Mutating a nanobody against a bacterial proteinase inhibitor

The target is the alkaline proteinase inhibitor from Photorhabdus laumondii subsp. laumondii.

Target sequence: SSLVLPHASELKGVWQLSDKHQQCDVLLTDHPLPEGSIWSLNGDNDCLAYMFGEVPAGWRPTPDGLTITDEQGSGLAFFAHEPDGWFARFADGRELMIKPNKTSKKNE

Starting nanobody, numbered sequentially along its chain: QLQLVESGGGLVQAGGSMRLSCAASGSTGGYIMGWHRQAPGKQRELVAAIYYVGTTEDDSVKGRFTISRDNTKNTVYLQMNSLKVEDTAVYYCARYGNGGNSYTYWGQGTQVTVSS

Structure prediction before any mutation:
């Protein structure tokens, strides 16, 4: 099948980022960063630095996924869209998952 | 246990404006705050979210709705301008989790009704 490049408007919002120990919510915006090819991202810097090894600044849609980036647009992690979630897998064996934060544990 | 209480809803004519408030019983700093809405027979959808100065808005409200916050009052606002009948819904405030607390808290909701 053909690759699908999602639009930022389809992916913006609040997402839950996790590994096997911890999770963080991250806000993916559709507000461009000055370099022009990436959108801004916000979240808890300590948690994000834990997940990525540095504090990310941006994100962009990529074919069949999304990529979290530094301030210059260099990819820190590519999350591939799979049937059961969005996953980034690293050479050292670490795995991160990201998914839209649609659930509530209190009022649902 | 954190409580979120929405206020400011009611009946408004199309083209009008309204401001919703969400008062939190605890800290909102360091957390993503958001407004969602649910129209009859529809799924709840994100309207806008804010973390410090970063915001995002659903495309259907971009340019018309503005989310803001006052951390000294632990309060989040949704300014709604140029209201349309399609904006009729129950509006819910949310505080999302972070690395130290992954639980999302929701308010009870406030009804906004836009009449033509």
């Amino acid at each position: 099948s053909s690759l699908v490049l999602p639009h930022a408007s389809e992916l913006k919002g609040v997402w839950q980022l996790s590994d096997k120990h911890q999770q963080c919510d991250v806000l993916l915006t559709d507000h461009p960063l000055p370099e022009g090819s990436i959108w801004s991202l916000n979240g808890d810097n300590d948690c994000l630095a834990y997940m990525f090894g540095e504090v990310p600044a941006g994100w962009r849609p990529t074919p069949d996924g999304l990529t979290i980036t530094d301030e210059q647009g260099s990819g820190l992690a590519f999350f591939a869209h799979e049937p059961d979630g969005w996953f980034a897998r690293f050479a050292d064996g670490r795995e991160l998952m990201i998914k839209p934060n649609k659930t509530s544990k209190k009022n649902e | 246990q954190l409580q979120l209480v929405e206020s400011g809803g009611g009946l408004v004519q199309a083209g009008g404006s309204m401001r919703l408030s969400c008062a939190a019983s605890g800290s909102t700093g360091g957390y993503i705050m958001g407004w969602h809405r649910q129209a009859p027979g529809k799924q709840r959808e994100l309207v806008a979210a804010i973390y410090y100065v970063g915001t995002t808005e659903d495309d259907s409200v971009k340019g018309r709705f503005t989310i803001s916050r006052d951390n000294t009052k632990n309060t989040v606002y949704l300014q709604m301008n140029s209201l349309k009948v399609e904006d009729t819904a129950v509006y819910y405030c949310a505080r999302y989790g972070n690395g130290g607390n992954s639980y999302t808290y929701w308010g009870q909701g406030t009804q906004v009704t836009v009449s033509s």

Every structure here, and every gain, loss or lack of change in affinity, is computed rather than measured.

1. The binder's Tyr96, in CDR3, rests against the target's Val14, Asp25 and Asn101. What does Y96N do? Prediction: The mutant is expected to bind far more weakly, and the starting design remains the parent. No reliable bound arrangement emerges. A small polar amide probably cannot cover the surface that the aromatic ring spans.

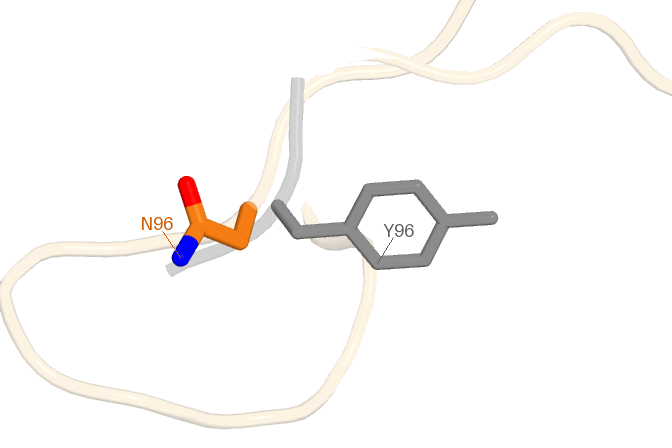
Y96N with the old binder overlaid on the new pose, old side chain gray and new orange; target residues, blue in other close-ups, are too distant to draw. Each close-up shows one of several predicted models, with close polar atoms joined by dashes; the text goes by what most predictions agree on, which may be fewer bonds.

2. In CDR2, the binder's Thr56 touches target Leu27 and Thr29. What if T56V exchanges its hydroxyl for a methyl group? Prediction: Computed affinity decreases sharply. The nanobody's placement becomes uncertain, and the contacts do not explain why so modest a mutation costs this parent so much.

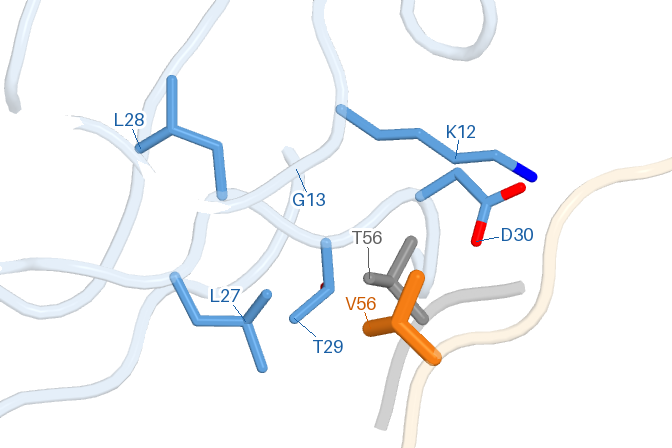
T56V with target Lys12, Leu27 and Thr29.

3. Binder Tyr51, in CDR2, lies against target Asn42 and Gly43 and hydrogen-bonds to the Gly43 backbone, while Gly99 in CDR3 grazes the target around Gln23, Asp44 and Cys47. How does Y51D/G99S fare? Prediction: It binds more weakly in the model. There is no dependable pose to inspect; losing the ring may matter, but the mutations are not separated.

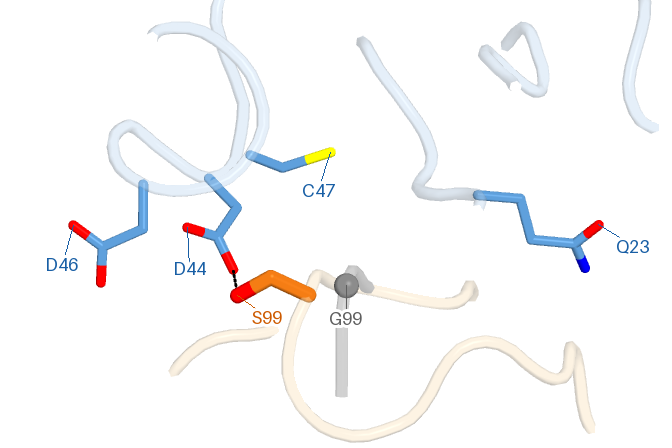
G99S with target Gln23, Asp44, Asp46 and Cys47.

4. The backbone of binder Glu57, in CDR2, hydrogen-bonds to target Lys12. What follows from E57Y? Prediction: Modelled affinity increases slightly, making this the new parent. Tyr57 keeps that bond. Binder Gly97 gains a backbone-to-backbone hydrogen bond with target Asp25, while binder Thr55 loses its bond to target His31. The ring adds no contact, so the benefit may be indirect.

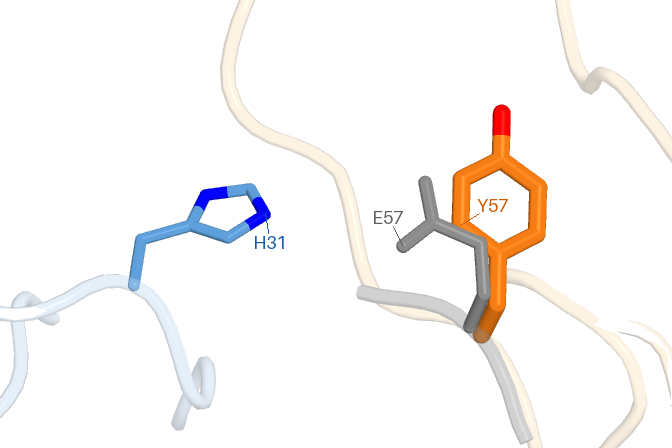
E57Y with target His31.

5. Binder Thr28, in CDR1, has no consistent partner, whereas Tyr51 still meets target Asn42 and Gly43. What should we expect of T28I/Y51D? Prediction: The pair is predicted to bind much more weakly, with no well-defined complex. Suspicion falls on replacing an interface ring with a short, charged side chain, although T28I could contribute.

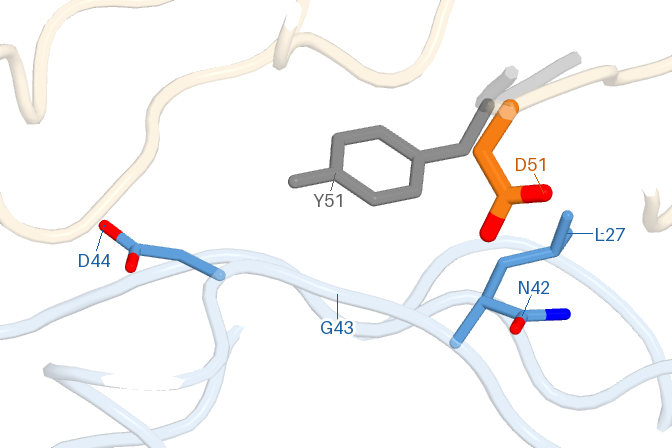
Y51D with target Leu27, Asn42, Gly43 and Asp44.

6. Y51M/Y103R replaces that same ring over target Asn42 and Gly43, along with binder Tyr103, a CDR3 residue lacking stable contacts in this parent. Which way does affinity move? Prediction: A large decrease is computed. The binder cannot be placed reliably, leaving the effects of the flexible methionine and the added charge unresolved.

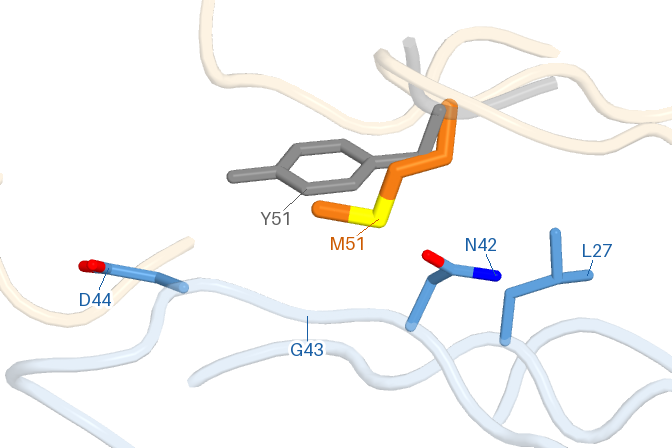
Y51M with target Leu27, Asn42, Gly43 and Asp44.

7. What about Y51R alone, putting arginine where the binder's tyrosine meets target Asn42 and Gly43? Prediction: Far weaker binding is expected, and the pose is uncertain. This time position 51 is isolated. Arginine offers hydrogen bonds, but its long, charged chain may be a poor substitute for a rigid aromatic face.

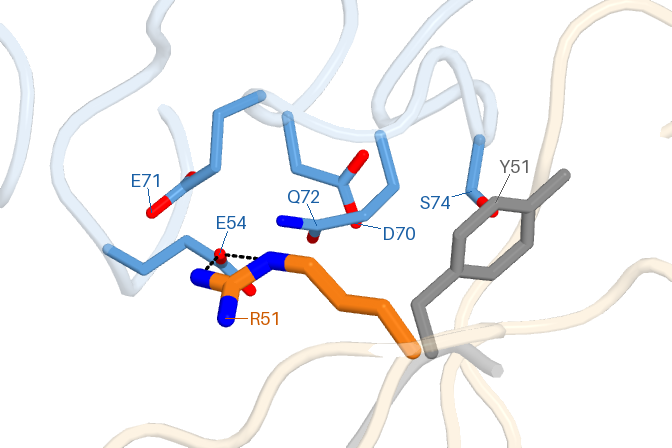
Y51R, with the old binder overlaid on the new pose, and target Glu54, Asp70 and Glu71.

8. Binder Thr104, in CDR3, only brushes target Asp25 and Asn101. What happens when Y51T/T104N changes it together with the tyrosine beside target Asn42 and Gly43? Prediction: Predicted affinity decreases steeply, and no convincing complex forms. Threonine may lack the reach of tyrosine, though the change at 104 could share the blame.

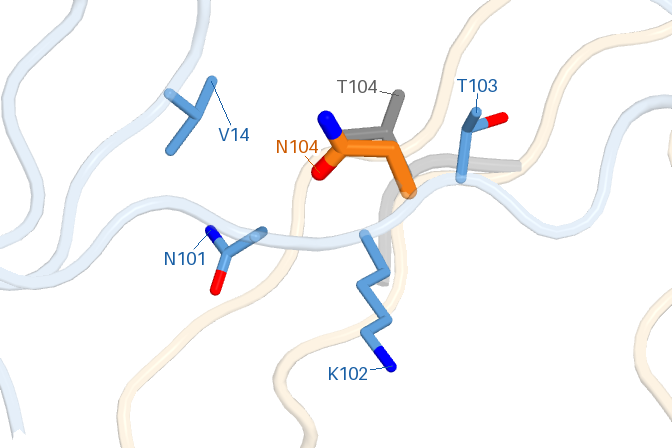
T104N, with the old binder overlaid on the new pose, and target Val14, Asn101, Lys102 and Thr103.

9. Binder Thr56 contacts target Leu27, and Ser102 in CDR3 holds target Gln23 through packing and a backbone hydrogen bond. How does T56N/S102P compare with the parent? Prediction: It is modelled as binding far more weakly, without a trustworthy pose. Asparagine may be too polar beside leucine, and proline restricts the loop, but neither effect is tested alone.

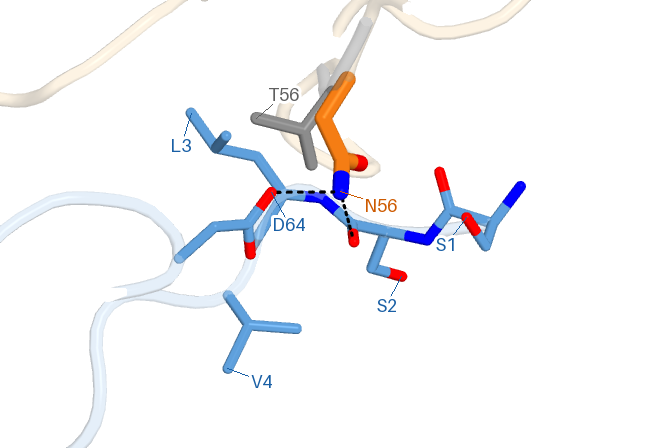
T56N, with the old binder overlaid on the new pose, and target Ser1 to Val4 and Asp64.

10. Binder Tyr57 and Ser102 bond through their backbones to target Lys12 and Gln23, respectively. Does Y57Q/S102Y make a difference? Prediction: Computed affinity decreases. Both bonds and the packing at Gln23 survive, and the binder adds contacts with Lys106 and Glu108 in the target's tail. These contacts leave the decrease unexplained.

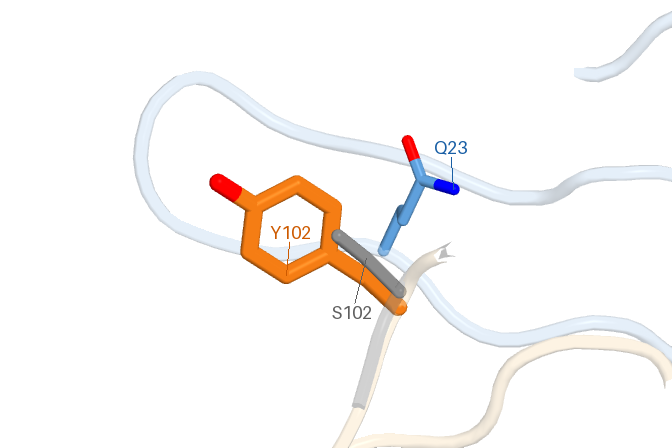
S102Y with target Gln23.

11. Gly97 in the binder's CDR3 hydrogen-bonds through its backbone to target Asp25. What does G97R bring? Prediction: Expected affinity is essentially unchanged, so the parent stays. Arg97 keeps the backbone bonding, forms a salt bridge with Asp25, and packs and hydrogen-bonds with target Gln16 and Gln23. Binder Ser102, however, stops packing against Gln23. That loss, plus the cost of ordering and desolvating arginine, may cancel the gains.

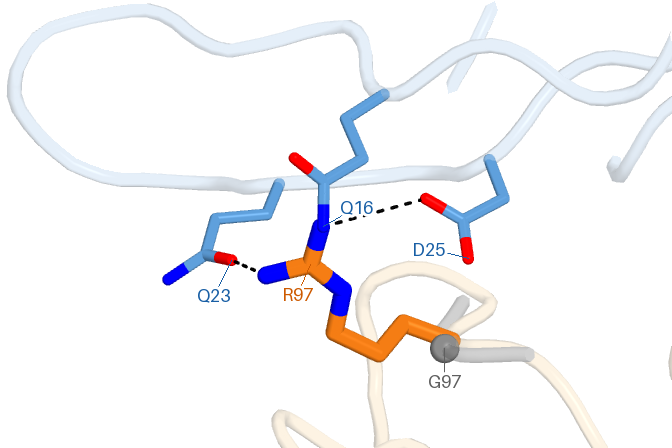
G97R with target Gln16, Gln23 and Asp25.

12. Binder Gly54, in CDR2, scarcely reaches target Leu27 and Asn42, while Ser102 sits against target Gln23. What comes of G54V/S102P? Prediction: This design is predicted to bind far more tightly and becomes the parent. Val54 packs against Asn42, and Pro102 preserves the Gln23 contacts. Binder Thr55 and Thr56 regain target His31 and Thr29, respectively, and binder Thr104 hydrogen-bonds to target Asp25. Valine may fill a gap while proline steadies CDR3, but the credit belongs to the pair.

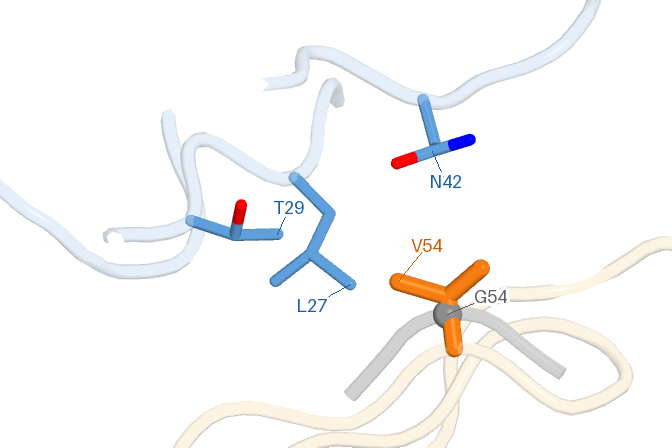
G54V with target Leu27, Thr29 and Asn42.

13. Now binder Tyr51 covers target Asn42 and Gly43, bonding to the latter's backbone, and the Gly99 backbone bonds to target Asp44. How does Y51D/G99S behave here? Prediction: Modelled affinity decreases. Asp51 hydrogen-bonds to Asn42 and Gly43, and Ser99 adds a side-chain bond to Asp44, but the Gly43 packing and binder Thr104's bond to target Asp25 disappear. Extra polar bonds may not repay losing the ring and partly burying a charge.

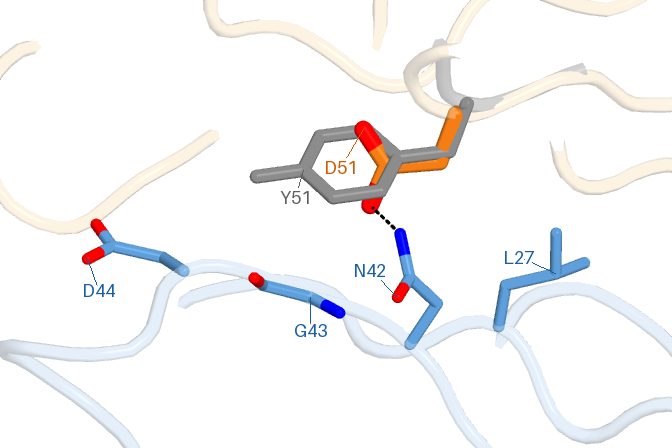
Y51D with target Leu27, Asn42, Gly43 and Asp44.

14. Binder Val54 leans on target Asn42, and Gly100 in CDR3 skims target Asp44. Where does V54G/G100R lead? Prediction: Much weaker binding is computed, with no settled pose. This fits a useful packing role for valine, although a bulky arginine might also disturb CDR3.

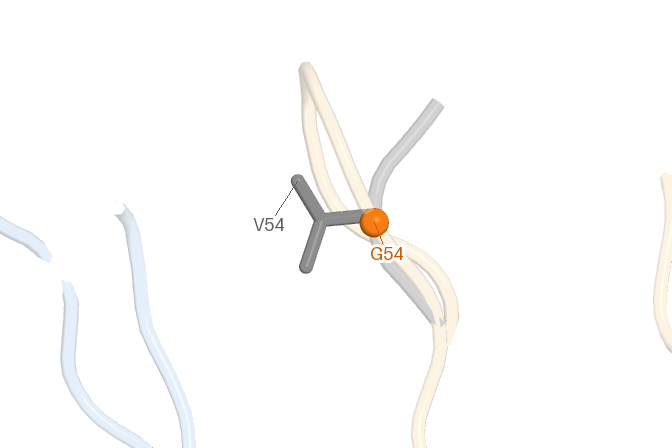
V54G, with the old binder overlaid on the new pose and no target residue near enough to draw.

15. Ile32 in the binder's CDR1 lies across target Val14, Asp25, Val26 and Leu27. What is the effect of trimming one carbon with I32V? Prediction: Predicted affinity decreases greatly. Val32 only grazes Val14 and Leu27, and binder Leu46 and Thr56 lose their packing with target Gly13 and Thr29. Isoleucine's full length appears necessary to seat the binder on these strands.

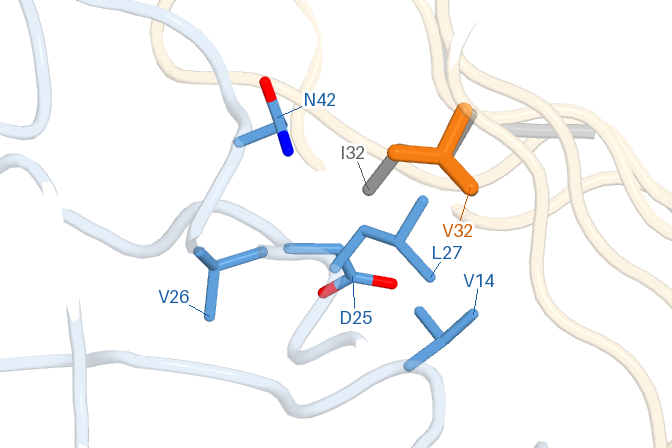
I32V with target Val14, Asp25, Val26 and Leu27.

16. Binder Tyr51 combines packing against target Asn42 and Gly43 with a hydrogen bond to the Gly43 backbone. What does Y51M do by itself? Prediction: The mutant is expected to bind far more weakly. Methionine keeps the packing but loses the bond, and binder Thr104 loses its bond to target Asp25. Since aspartate bonds here and also falls short, the site probably favors ring and hydroxyl together.

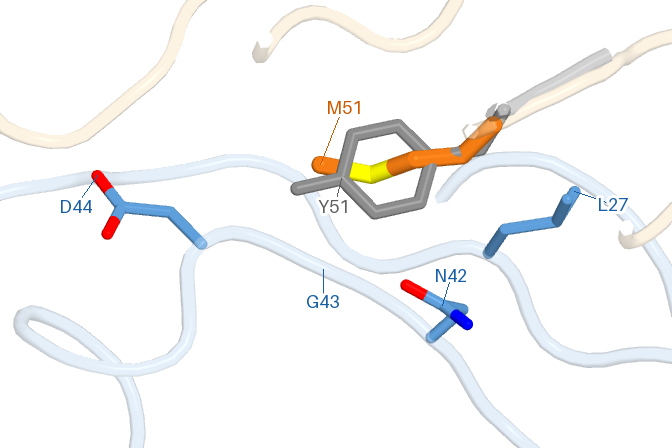
Y51M with target Leu27, Asn42, Gly43 and Asp44.

17. Binder Ile32 spans target Val14 and Asp25 to Leu27, while Pro102 engages target Gln23. What is the net result of I32V/P102W? Prediction: There is a large decrease in computed affinity. Trp102 spreads over target His21, Gln22 and Gln23, but Val32 again makes only glancing contact. Added surface at the edge apparently cannot replace central packing.

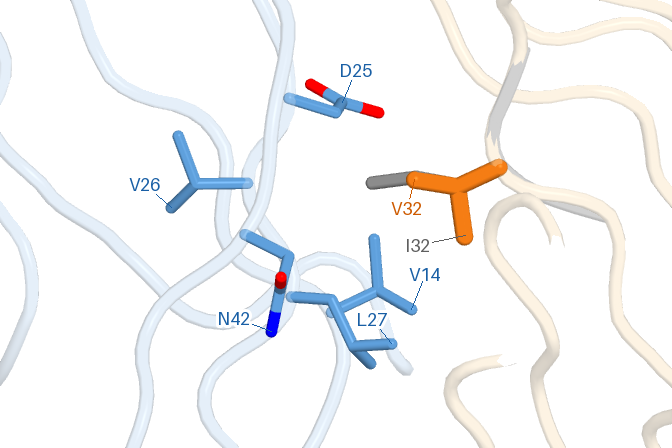
I32V with target Val14, Asp25, Val26 and Leu27.

18. Binder Thr56 touches target Leu27 and Thr29, and the Gly99 backbone bonds to target Asp44. How does T56V/G99S turn out? Prediction: It is predicted to bind slightly more tightly and becomes the parent. Val56 extends its packing to target Lys12, while Ser99 adds a side-chain bond to Asp44 and touches target Cys47. Either may help. T56V was costly in round 2, so its effect seems to depend on the surrounding sequence.

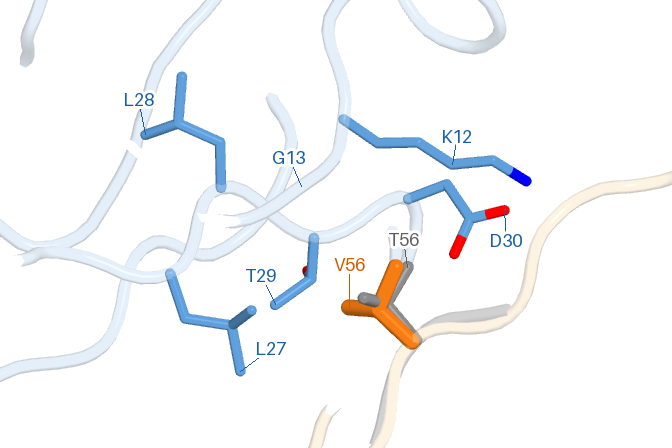
T56V with target Lys12, Leu27 and Thr29.

19. Binder Ala49, in CDR2, lightly touches target Val14 and Leu27, and Asn98 in CDR3 rests on target Asp44. What do the larger side chains of A49I/N98R do? Prediction: Modelled affinity decreases sharply, and the parent is kept. Ile49 packs against Val14 and Leu27, but binder Ile32 loses target Asp25, Val26 and Leu27, and Arg98 finds no lasting partner. Ile49 may crowd Ile32 away, though the lost Asp44 contact could also matter.

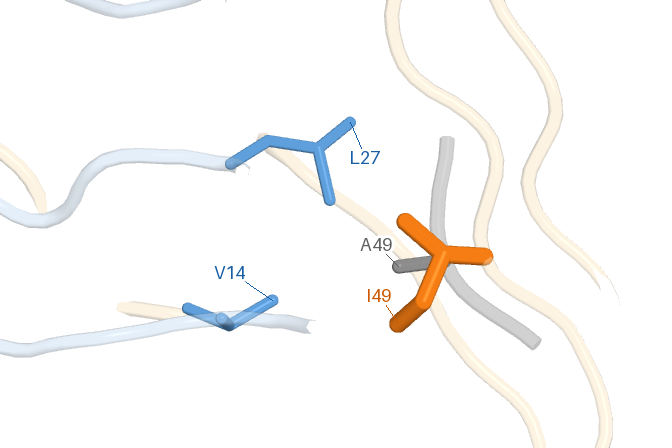
A49I with target Val14 and Leu27.

The best design carries G54V/T56V/E57Y/G99S/S102P. It is predicted to bind far more tightly than the starting nanobody, with a confidently modelled interface.

Final sequence: QLQLVESGGGLVQAGGSMRLSCAASGSTGGYIMGWHRQAPGKQRELVAAIYYVVTVYDDSVKGRFTISRDNTKNTVYLQMNSLKVEDTAVYYCARYGNSGNPYTYWGQGTQVTVSS

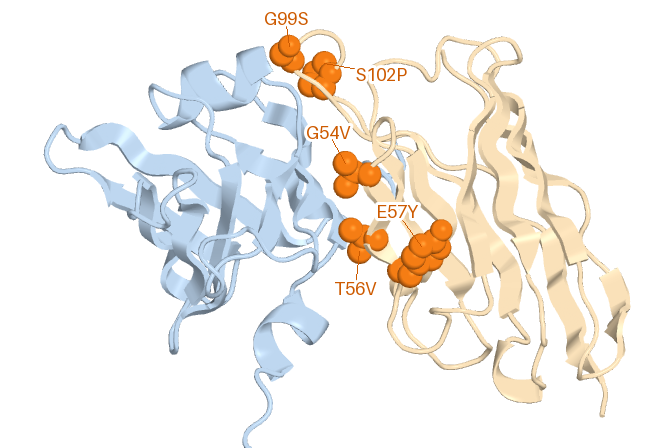
The final complex, with the target pale blue, the binder pale orange and side chains that differ from the start as orange spheres.

What, then, does this target want? The predictions favor a closely fitted core, with binder Ile32 and Tyr96 on the target strands around Val14 and Asp25, and binder Tyr51 offering a ring and hydroxyl to target Asn42 and Gly43.

Around that core, they favor compact binder side chains: valine at 54 against target Asn42, valine at 56 against Leu27 and Thr29, serine at 99 bonding to Asp44, and proline at 102 beside Gln23. These gains come in pairs, so individual contributions remain uncertain. The binder's backbone at 55, 57 and 97 supplies hydrogen bonds, and its framework Asp59 and Lys62 form salt bridges with target Lys12 and Asp30, although no round tests those bridges.

The predictions argue against shortening Ile32, replacing Tyr51 or putting a small polar residue at 96, and against enlarging 49 and 98 together. New hydrogen bonds or contacts with the target's tail do not make up for a disturbed core in these models.